The target, a minor tail protein from an unclassified Caudoviricetes phage: MTITETPTYTVRAMADGMILSDLTGGDWESAKSAYAALERYYLNLPDASLATGVTLQLFTESTGYVEYEVTFA

The starting binder, an antibody Fv: VH: QVQLVQSGAEVKKPGASVKVSCKASGYTFNDYLINWVRQAPGQGLEWMGWIFPYGGITNYAQKVQGRVTMTADTSTSTAYMDLRSLRSDDTAVYYCARRKGLIPGDEILGMDVWGQGTTVTVSS VL: DIVMTQTPLSLSVTPGQPASISCKSSQSLTNSYGISYLYWYLQKPGQPPQLLIYEASNRFSGVPDRFSGSGSGTDFTLKISRVEAEDVGIYYCMQIARSPITFGQGTKVEIK

Backbone model:
Amino acid sequence: MTITETPTYTVRAMADGMILSDLTGGDWESAKSAYAALERYYLNLPDASLATGVTLQLFTESTGYVEYEVTFA
Amino acid sequence: QVQLVQSGAEVKKPGASVKVSCKASGYTFNDYLINWVRQAPGQGLEWMGWIFPYGGITNYAQKVQGRVTMTADTSTSTAYMDLRSLRSDDTAVYYCARRKGLIPGDEILGMDVWGQGTTVTVSS
Amino acid sequence: DIVMTQTPLSLSVTPGQPASISCKSSQSLTNSYGISYLYWYLQKPGQPPQLLIYEASNRFSGVPDRFSGSGSGTDFTLKISRVEAEDVGIYYCMQIARSPITFGQGTKVEIK
Repeated sequence: MTITETPTYTVRAMADGMILSDLTGGDWESAKSAYAALERYYLNLPDASLATGVTLQLFTESTGYVEYEVTFA
Repeated sequence: QVQLVQSGAEVKKPGASVKVSCKASGYTFNDYLINWVRQAPGQGLEWMGWIFPYGGITNYAQKVQGRVTMTADTSTSTAYMDLRSLRSDDTAVYYCARRKGLIPGDEILGMDVWGQGTTVTVSS
Repeated sequence: DIVMTQTPLSLSVTPGQPASISCKSSQSLTNSYGISYLYWYLQKPGQPPQLLIYEASNRFSGVPDRFSGSGSGTDFTLKISRVEAEDVGIYYCMQIARSPITFGQGTKVEIK
């Protein structure tokens, strides 16, 4: 199998079957930056329970492979 | 009272750029996405993208990708939409509209507060 | 992209009579918990759009109870039980279930 295109990535925040945000089509560096910004957002909420149940993912679009993931308690 | 106040009307030539401002008041600016939606004369509504002021996270519609930059200044609670390489079919009223941020379990009201609109006319 | 199709595109209504507007989406807007990411807006002449109904069936604050929304999945309806002169304008459905955010084409409601 030959891969003929540059990988693209999605950064997704979701909870309770709802997609809260989908940032699609990014390159690796922009996806990493977006993931880090969203992770800081959820970690810095004034009430930590507001993030309970959020799963934040960075995944490769062509394969569905999850590169980074965190679920906030 | 929650309010979004936009900058005034603009007349531009093809190839120019326009930057529309949207000043928010009456709520915690960082808690809400700012959407930009435009409406060409006699036409429907077209979503252009949103910015989340926390971290400057943006999501652009594919149609305007590469020509638009959305920014936010949290110190002045002001969002900006910069559209470059203007064409005659960019003639529209441009709206900003807030939407509650990315927290589960909250009611998602959609775009509950809109600015008054900014008319951008692109003509030779 | 999720395509939002409104019918009819135009309505002419006698004051005091009911009106009904359909919005169909090309993909389900309803999650596994039954929440539908479908919104109704009214744009009165010369004004920005204003929110009427959120999450398919909930009236936004200050919206008269003659407005009601219903539906799930791909089929949604806005009803006005008795149309008044102040209800004139263009009605749009909107979805936020998937990026990009998309609107229906609009339904113009006029008084005859």

The site combines a helical face (A37, L38, R40, Y41, Y42) with strands carrying M18, L20, S21 and L23. Heavy CDR-H2 and CDR-H3 span both, while light CDR-L1 sits near D16 and M18.

Every structure and binding outcome here is computed rather than measured. Numbering is sequential along each chain, and antibody residues are marked heavy or light. Each candidate is compared with the template, the best design so far.

## Light N31H and Y37L

In CDR-L1, light N31 grazes target D16, G17 and M18, and light Y37 rests on M18. Replacing both appears inconsequential for predicted binding. The histidine hydrogen-bonds to the G17 backbone and both new residues touch M18, but to no clear benefit. The template stays.

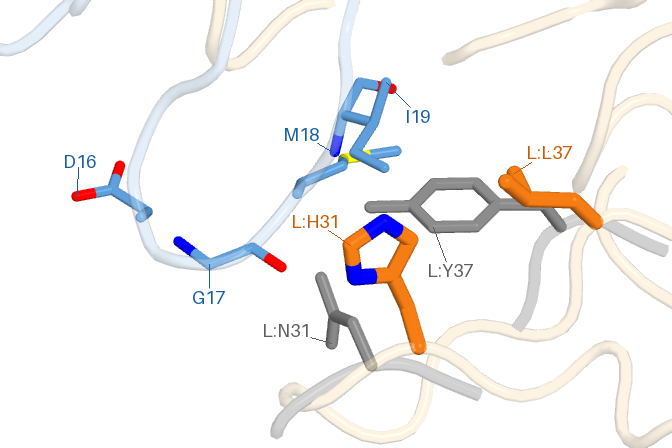
Light N31H and Y37L beside target D16, G17 and M18, with old side chains gray, new ones orange and the target blue. Throughout, dashed lines are the polar contacts of just the one model drawn; some don't hold up in repeat predictions, and the text doesn't count them.

## Heavy I103L and I108R

In CDR-H3, heavy I103 lies against target Y41, L45 and L50, and heavy I108 against M18. Together, the replacements appear to favor binding in the model, and both enter the template. The leucine trades L50 for Y42, while the arginine still packs on M18. Leucine's different branching may suit the helix, though either replacement could be responsible.

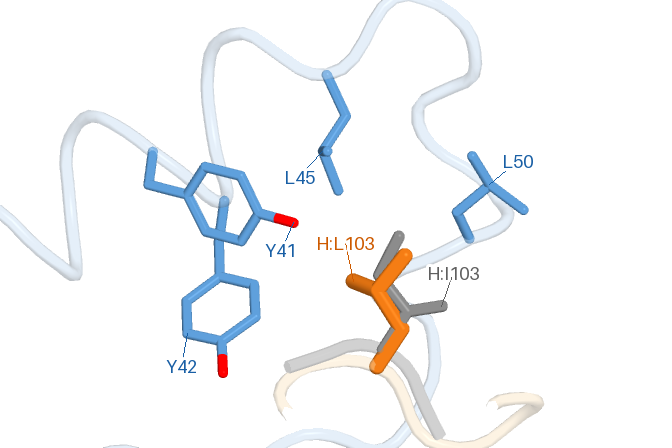
Heavy I103L among target Y41, Y42, L45 and L50.

## Heavy L102F

Heavy L102 makes a backbone hydrogen bond to target Y42. L102F is predicted to be a large improvement and joins the template. The bond survives, and the ring packs on A13, S21 and L38, probably filling space between strands and helix. Nearby contacts shift too: heavy D31 gains a hydrogen bond to Y41 and heavy G101 one to S21, while heavy N59 loses its bond to D22.

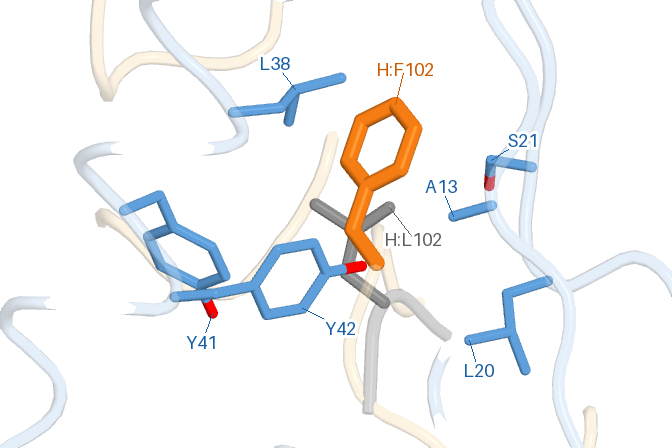
Heavy L102F with target A13, S21, L38 and Y42.

## Heavy Y54M and R108W

Heavy Y54, in CDR-H2, covers target A37, R40 and Y41. Heavy R108 now lies against L20 and hydrogen-bonds to its backbone. This variant sharply reduces predicted affinity and is dropped. Methionine keeps only Y41, and tryptophan touches M18 and L20 without the hydrogen bond. Either loss could matter.

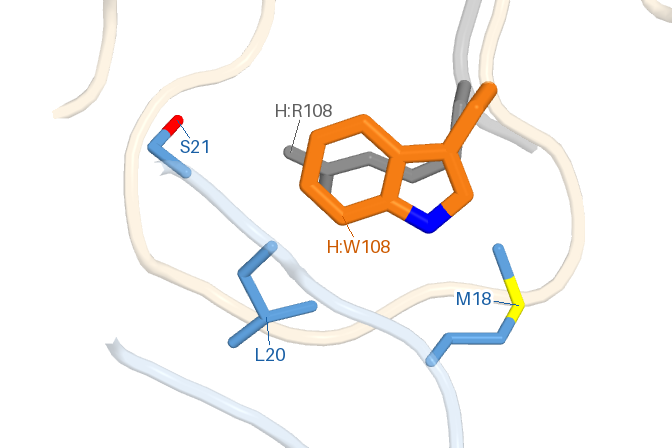
Heavy R108W near target M18, L20 and S21.

## Heavy N59R and P104T

Heavy N59 touches target L23, and heavy P104 sits on L20 and V54. The pair appears strongly detrimental to predicted binding, so the template stands. Arginine adds a hydrogen bond to the T24 backbone and threonine one to the L50 backbone. Those may be poor compensation for losing proline's nonpolar packing and rigidity.

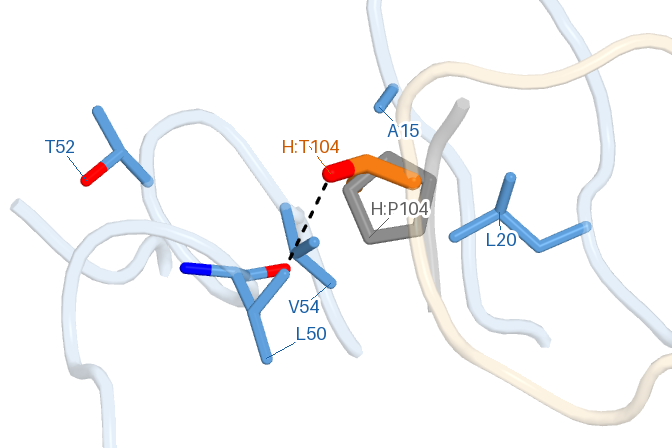
Heavy P104T near target L20, L50 and V54.

## Heavy L103I and light Y37F

Heavy L103 meets target Y41 and L45, while light Y37 only skims M18 and I19. These replacements appear to disfavor binding in the model, and neither is kept. The restored isoleucine reaches L50 again and the phenylalanine settles on M18, so the contacts do not explain the decline.

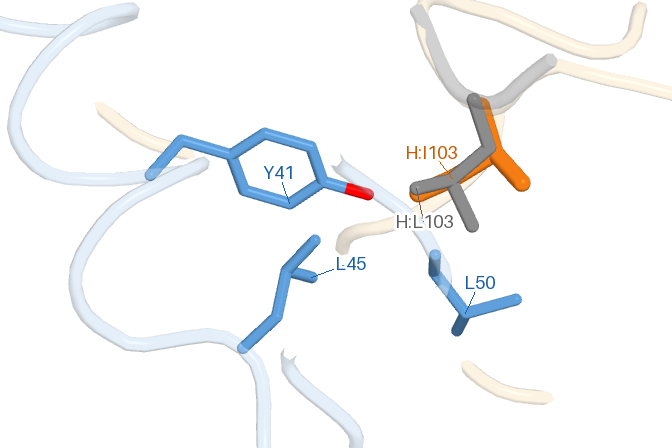
Heavy L103I against target Y41, L45 and L50.

## Heavy Y54D

Here the only replacement is of heavy Y54, the ring over target A37, R40 and Y41. Y54D is likely a major setback for predicted binding and is discarded. Aspartate hardly reaches Y41 and forms no salt bridge with R40, and neighboring heavy D31, F52 and I57 lose helix contacts. The ring seems to help seat this whole edge of the antibody.

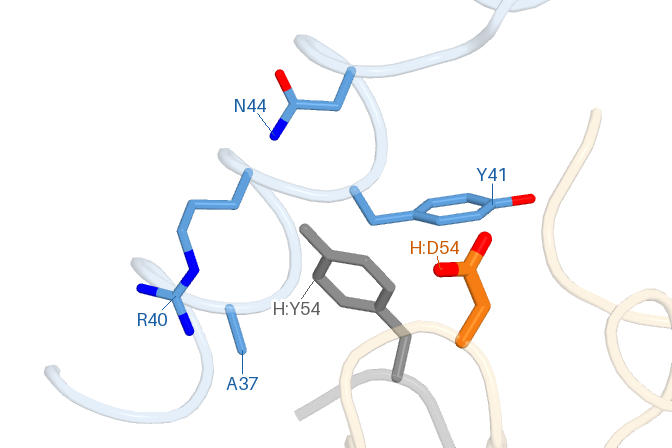
Heavy Y54D facing target A37, R40 and Y41.

## Light L29V

Light L29, in CDR-L1, has no lasting contact with the target. L29V is predicted to be affinity-neutral, and the template is unchanged. Valine makes no steady contact either, which probably explains the indifference.

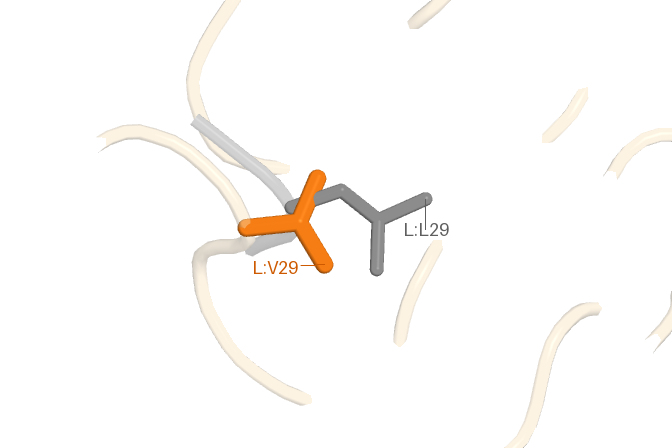
Light L29V, with no target residue close enough to draw.

## Heavy F102I

Heavy F102 bridges target A13, S21 and L38, with its backbone bonded to Y42. F102I appears highly detrimental to predicted binding, so phenylalanine stays. Isoleucine keeps the bond but packs on L20, Y41 and Y42 instead, and heavy D31 loses its bond to Y41. Given leucine's showing too, hydrophobicity alone seems insufficient without the ring's reach and shape.

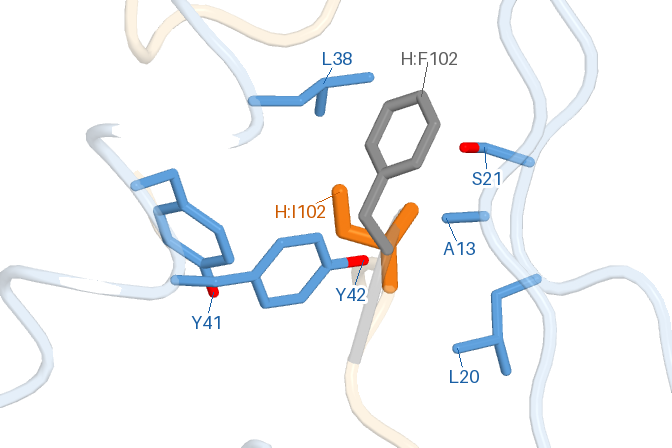
Heavy F102I amid target A13, L20, S21, L38, Y41 and Y42.

## Heavy L103F and light S99Y

Heavy L103 leans on target Y41 and L45, and light S99, in CDR-L3, brushes T24. In the model, the combination strongly disfavors binding and is set aside. Phenylalanine loses L45, tyrosine merely grazes D22, L23 and T24, and the heavy G101 bond to S21 disappears. Added bulk at either position may unseat the antibody.

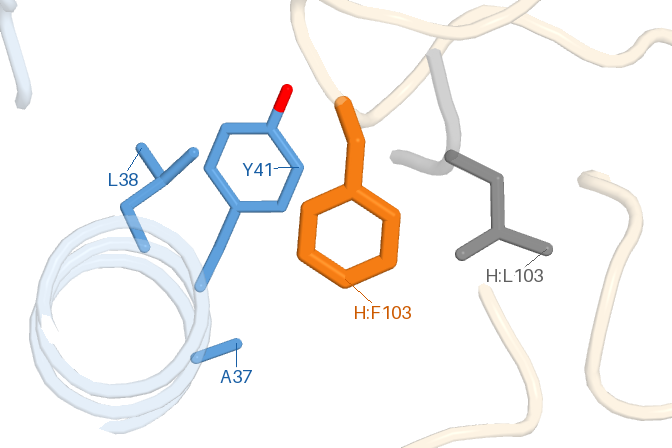
Heavy L103F near target A37, L38 and Y41, with the old binder laid onto the new pose.

## Light Y33R and Y37S

Light Y33 rests on target G17, and light Y37 is only just in touch with M18 and I19. The pair is likely an improvement in predicted binding, and both join the template. Arginine hydrogen-bonds to the D16 backbone and lies along M18, while serine makes no steady contact. A long hydrogen-bond donor plausibly suits this loop, although removing light Y37's bulk may also contribute.

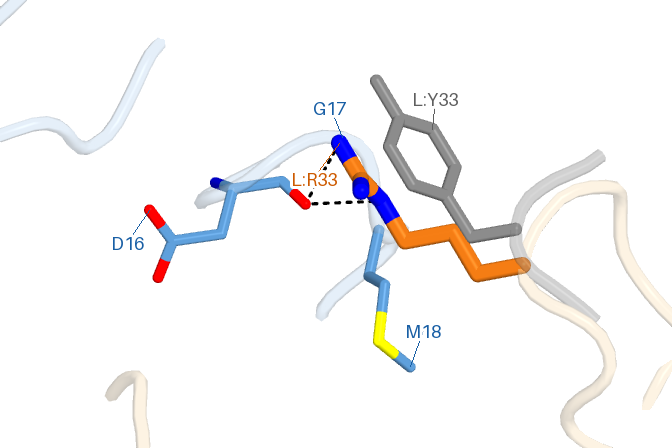
Light Y33R beside target D16, G17 and M18.

## Heavy Y54V and L103E

Heavy Y54 contacts target R40 and Y41, and heavy L103 contacts Y41 and L45. This variant greatly lowers predicted affinity and is not retained. Valine loses R40, and glutamate makes only glancing contact with L20 and Y41. Both plausibly hurt, one by shrinking a ring and the other by bringing charge to a nonpolar patch.

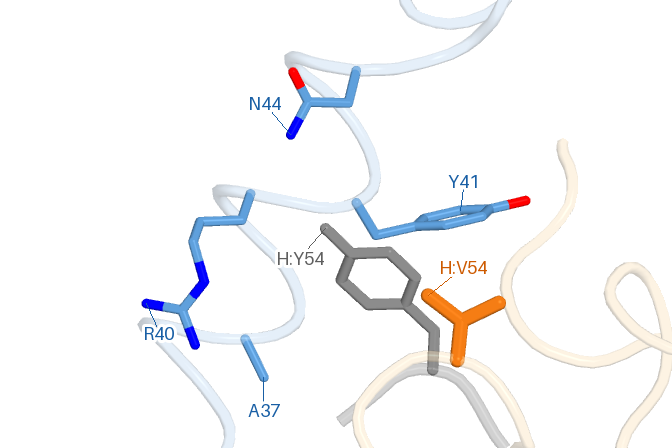
Heavy Y54V near target R40 and Y41.

## Heavy Y54W and R108H

Heavy Y54 lies across target R40 and Y41, while heavy R108 holds L20 through packing and a backbone hydrogen bond. The replacements appear very detrimental to predicted binding, leaving the template as it is. Tryptophan keeps tyrosine's contacts and adds N44 and a bond to the A37 backbone, but histidine gives up L20 for M18. Losing the arginine may be the cost, though an oversized ring cannot be excluded.

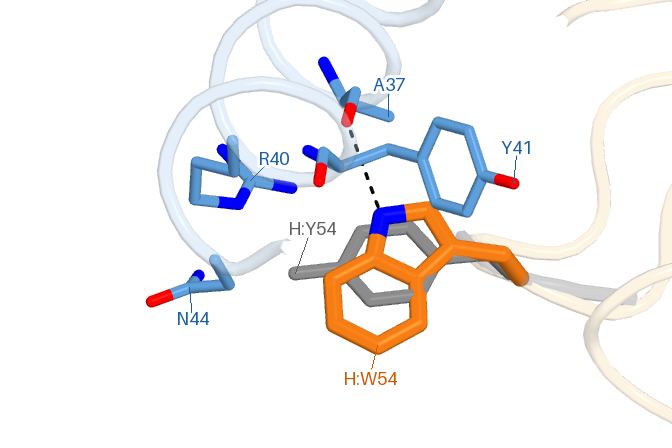
Heavy Y54W along target A37, R40, Y41 and N44.

## Heavy F102D and light N31T

Heavy F102 packs against target A13, S21 and L38, whereas light N31 barely reaches M18. Together, the replacements strongly disfavor predicted binding and are dropped. The model cannot place this antibody with confidence, so new contacts are unknown. A charge in the ring's largely nonpolar niche is the likelier cause.

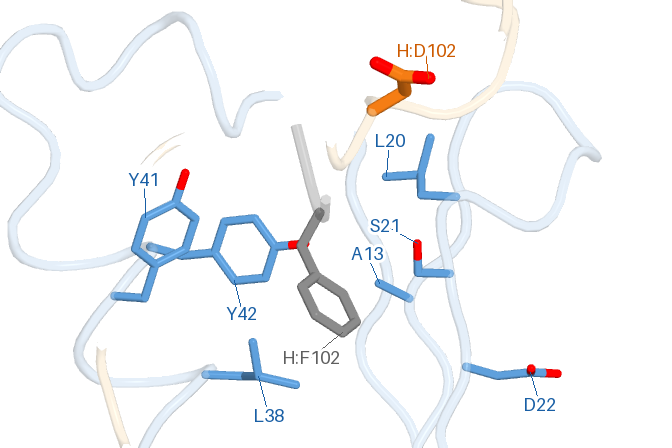
Heavy F102D near target A13, S21 and L38, with the variant laid onto the earlier design's pose.

## Heavy P104F

Heavy P104 nestles against target L20 and V54. P104F is likely a setback for predicted binding, and proline stays. The ring keeps L20 and reaches A15 and D16 but leaves V54. Threonine also lost that contact, suggesting that proline's compact fit or its constraint on the loop matters.

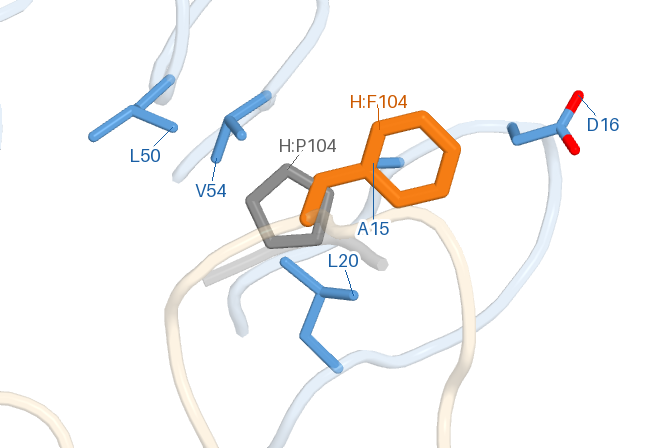
Heavy P104F among target A15, D16, L20 and V54.

## What the target wants

The best design carries heavy L102F, I103L and I108R with light Y33R and Y37S. It has a confidently modelled interface and is predicted to bind far better than the start.

Its sequence: VH: QVQLVQSGAEVKKPGASVKVSCKASGYTFNDYLINWVRQAPGQGLEWMGWIFPYGGITNYAQKVQGRVTMTADTSTSTAYMDLRSLRSDDTAVYYCARRKGFLPGDERLGMDVWGQGTTVTVSS VL: DIVMTQTPLSLSVTPGQPASISCKSSQSLTNSRGISSLYWYLQKPGQPPQLLIYEASNRFSGVPDRFSGSGSGTDFTLKISRVEAEDVGIYYCMQIARSPITFGQGTKVEIK

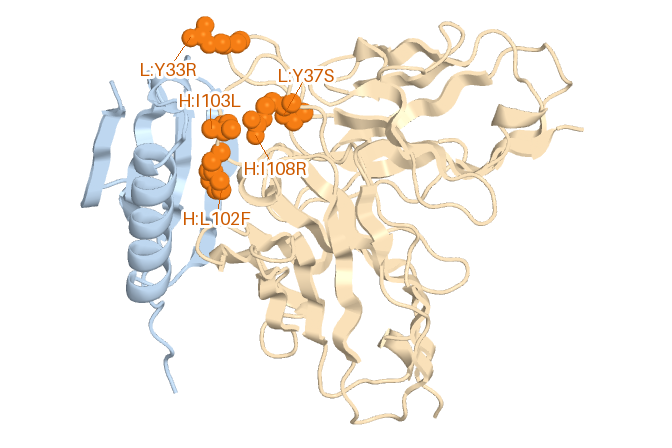
The final complex, with the target pale blue, the binder pale orange and side chains that differ from the start as orange spheres.

The predictions favor a closely fitted, nonpolar CDR-H3 tip: phenylalanine at heavy 102 between target A13, S21 and L38, leucine at heavy 103 on Y41 and L45, and proline at heavy 104 on L20 and V54. In CDR-H2, they favor tyrosine at heavy 54 over R40 and Y41, supported by the unvaried heavy W50, F52 and I57. Arginines at heavy 108 and light 33 seem suited to the target backbone at L20 and D16, though neither was tested alone. Light 37 can be small.

The predictions argue against losing the ring at heavy 54 or 102, adding bulk at heavy 103 or 104, and putting acidic side chains on the nonpolar patches. New hydrogen bonds alone are a poor guide, since several candidates gain them without any predicted benefit.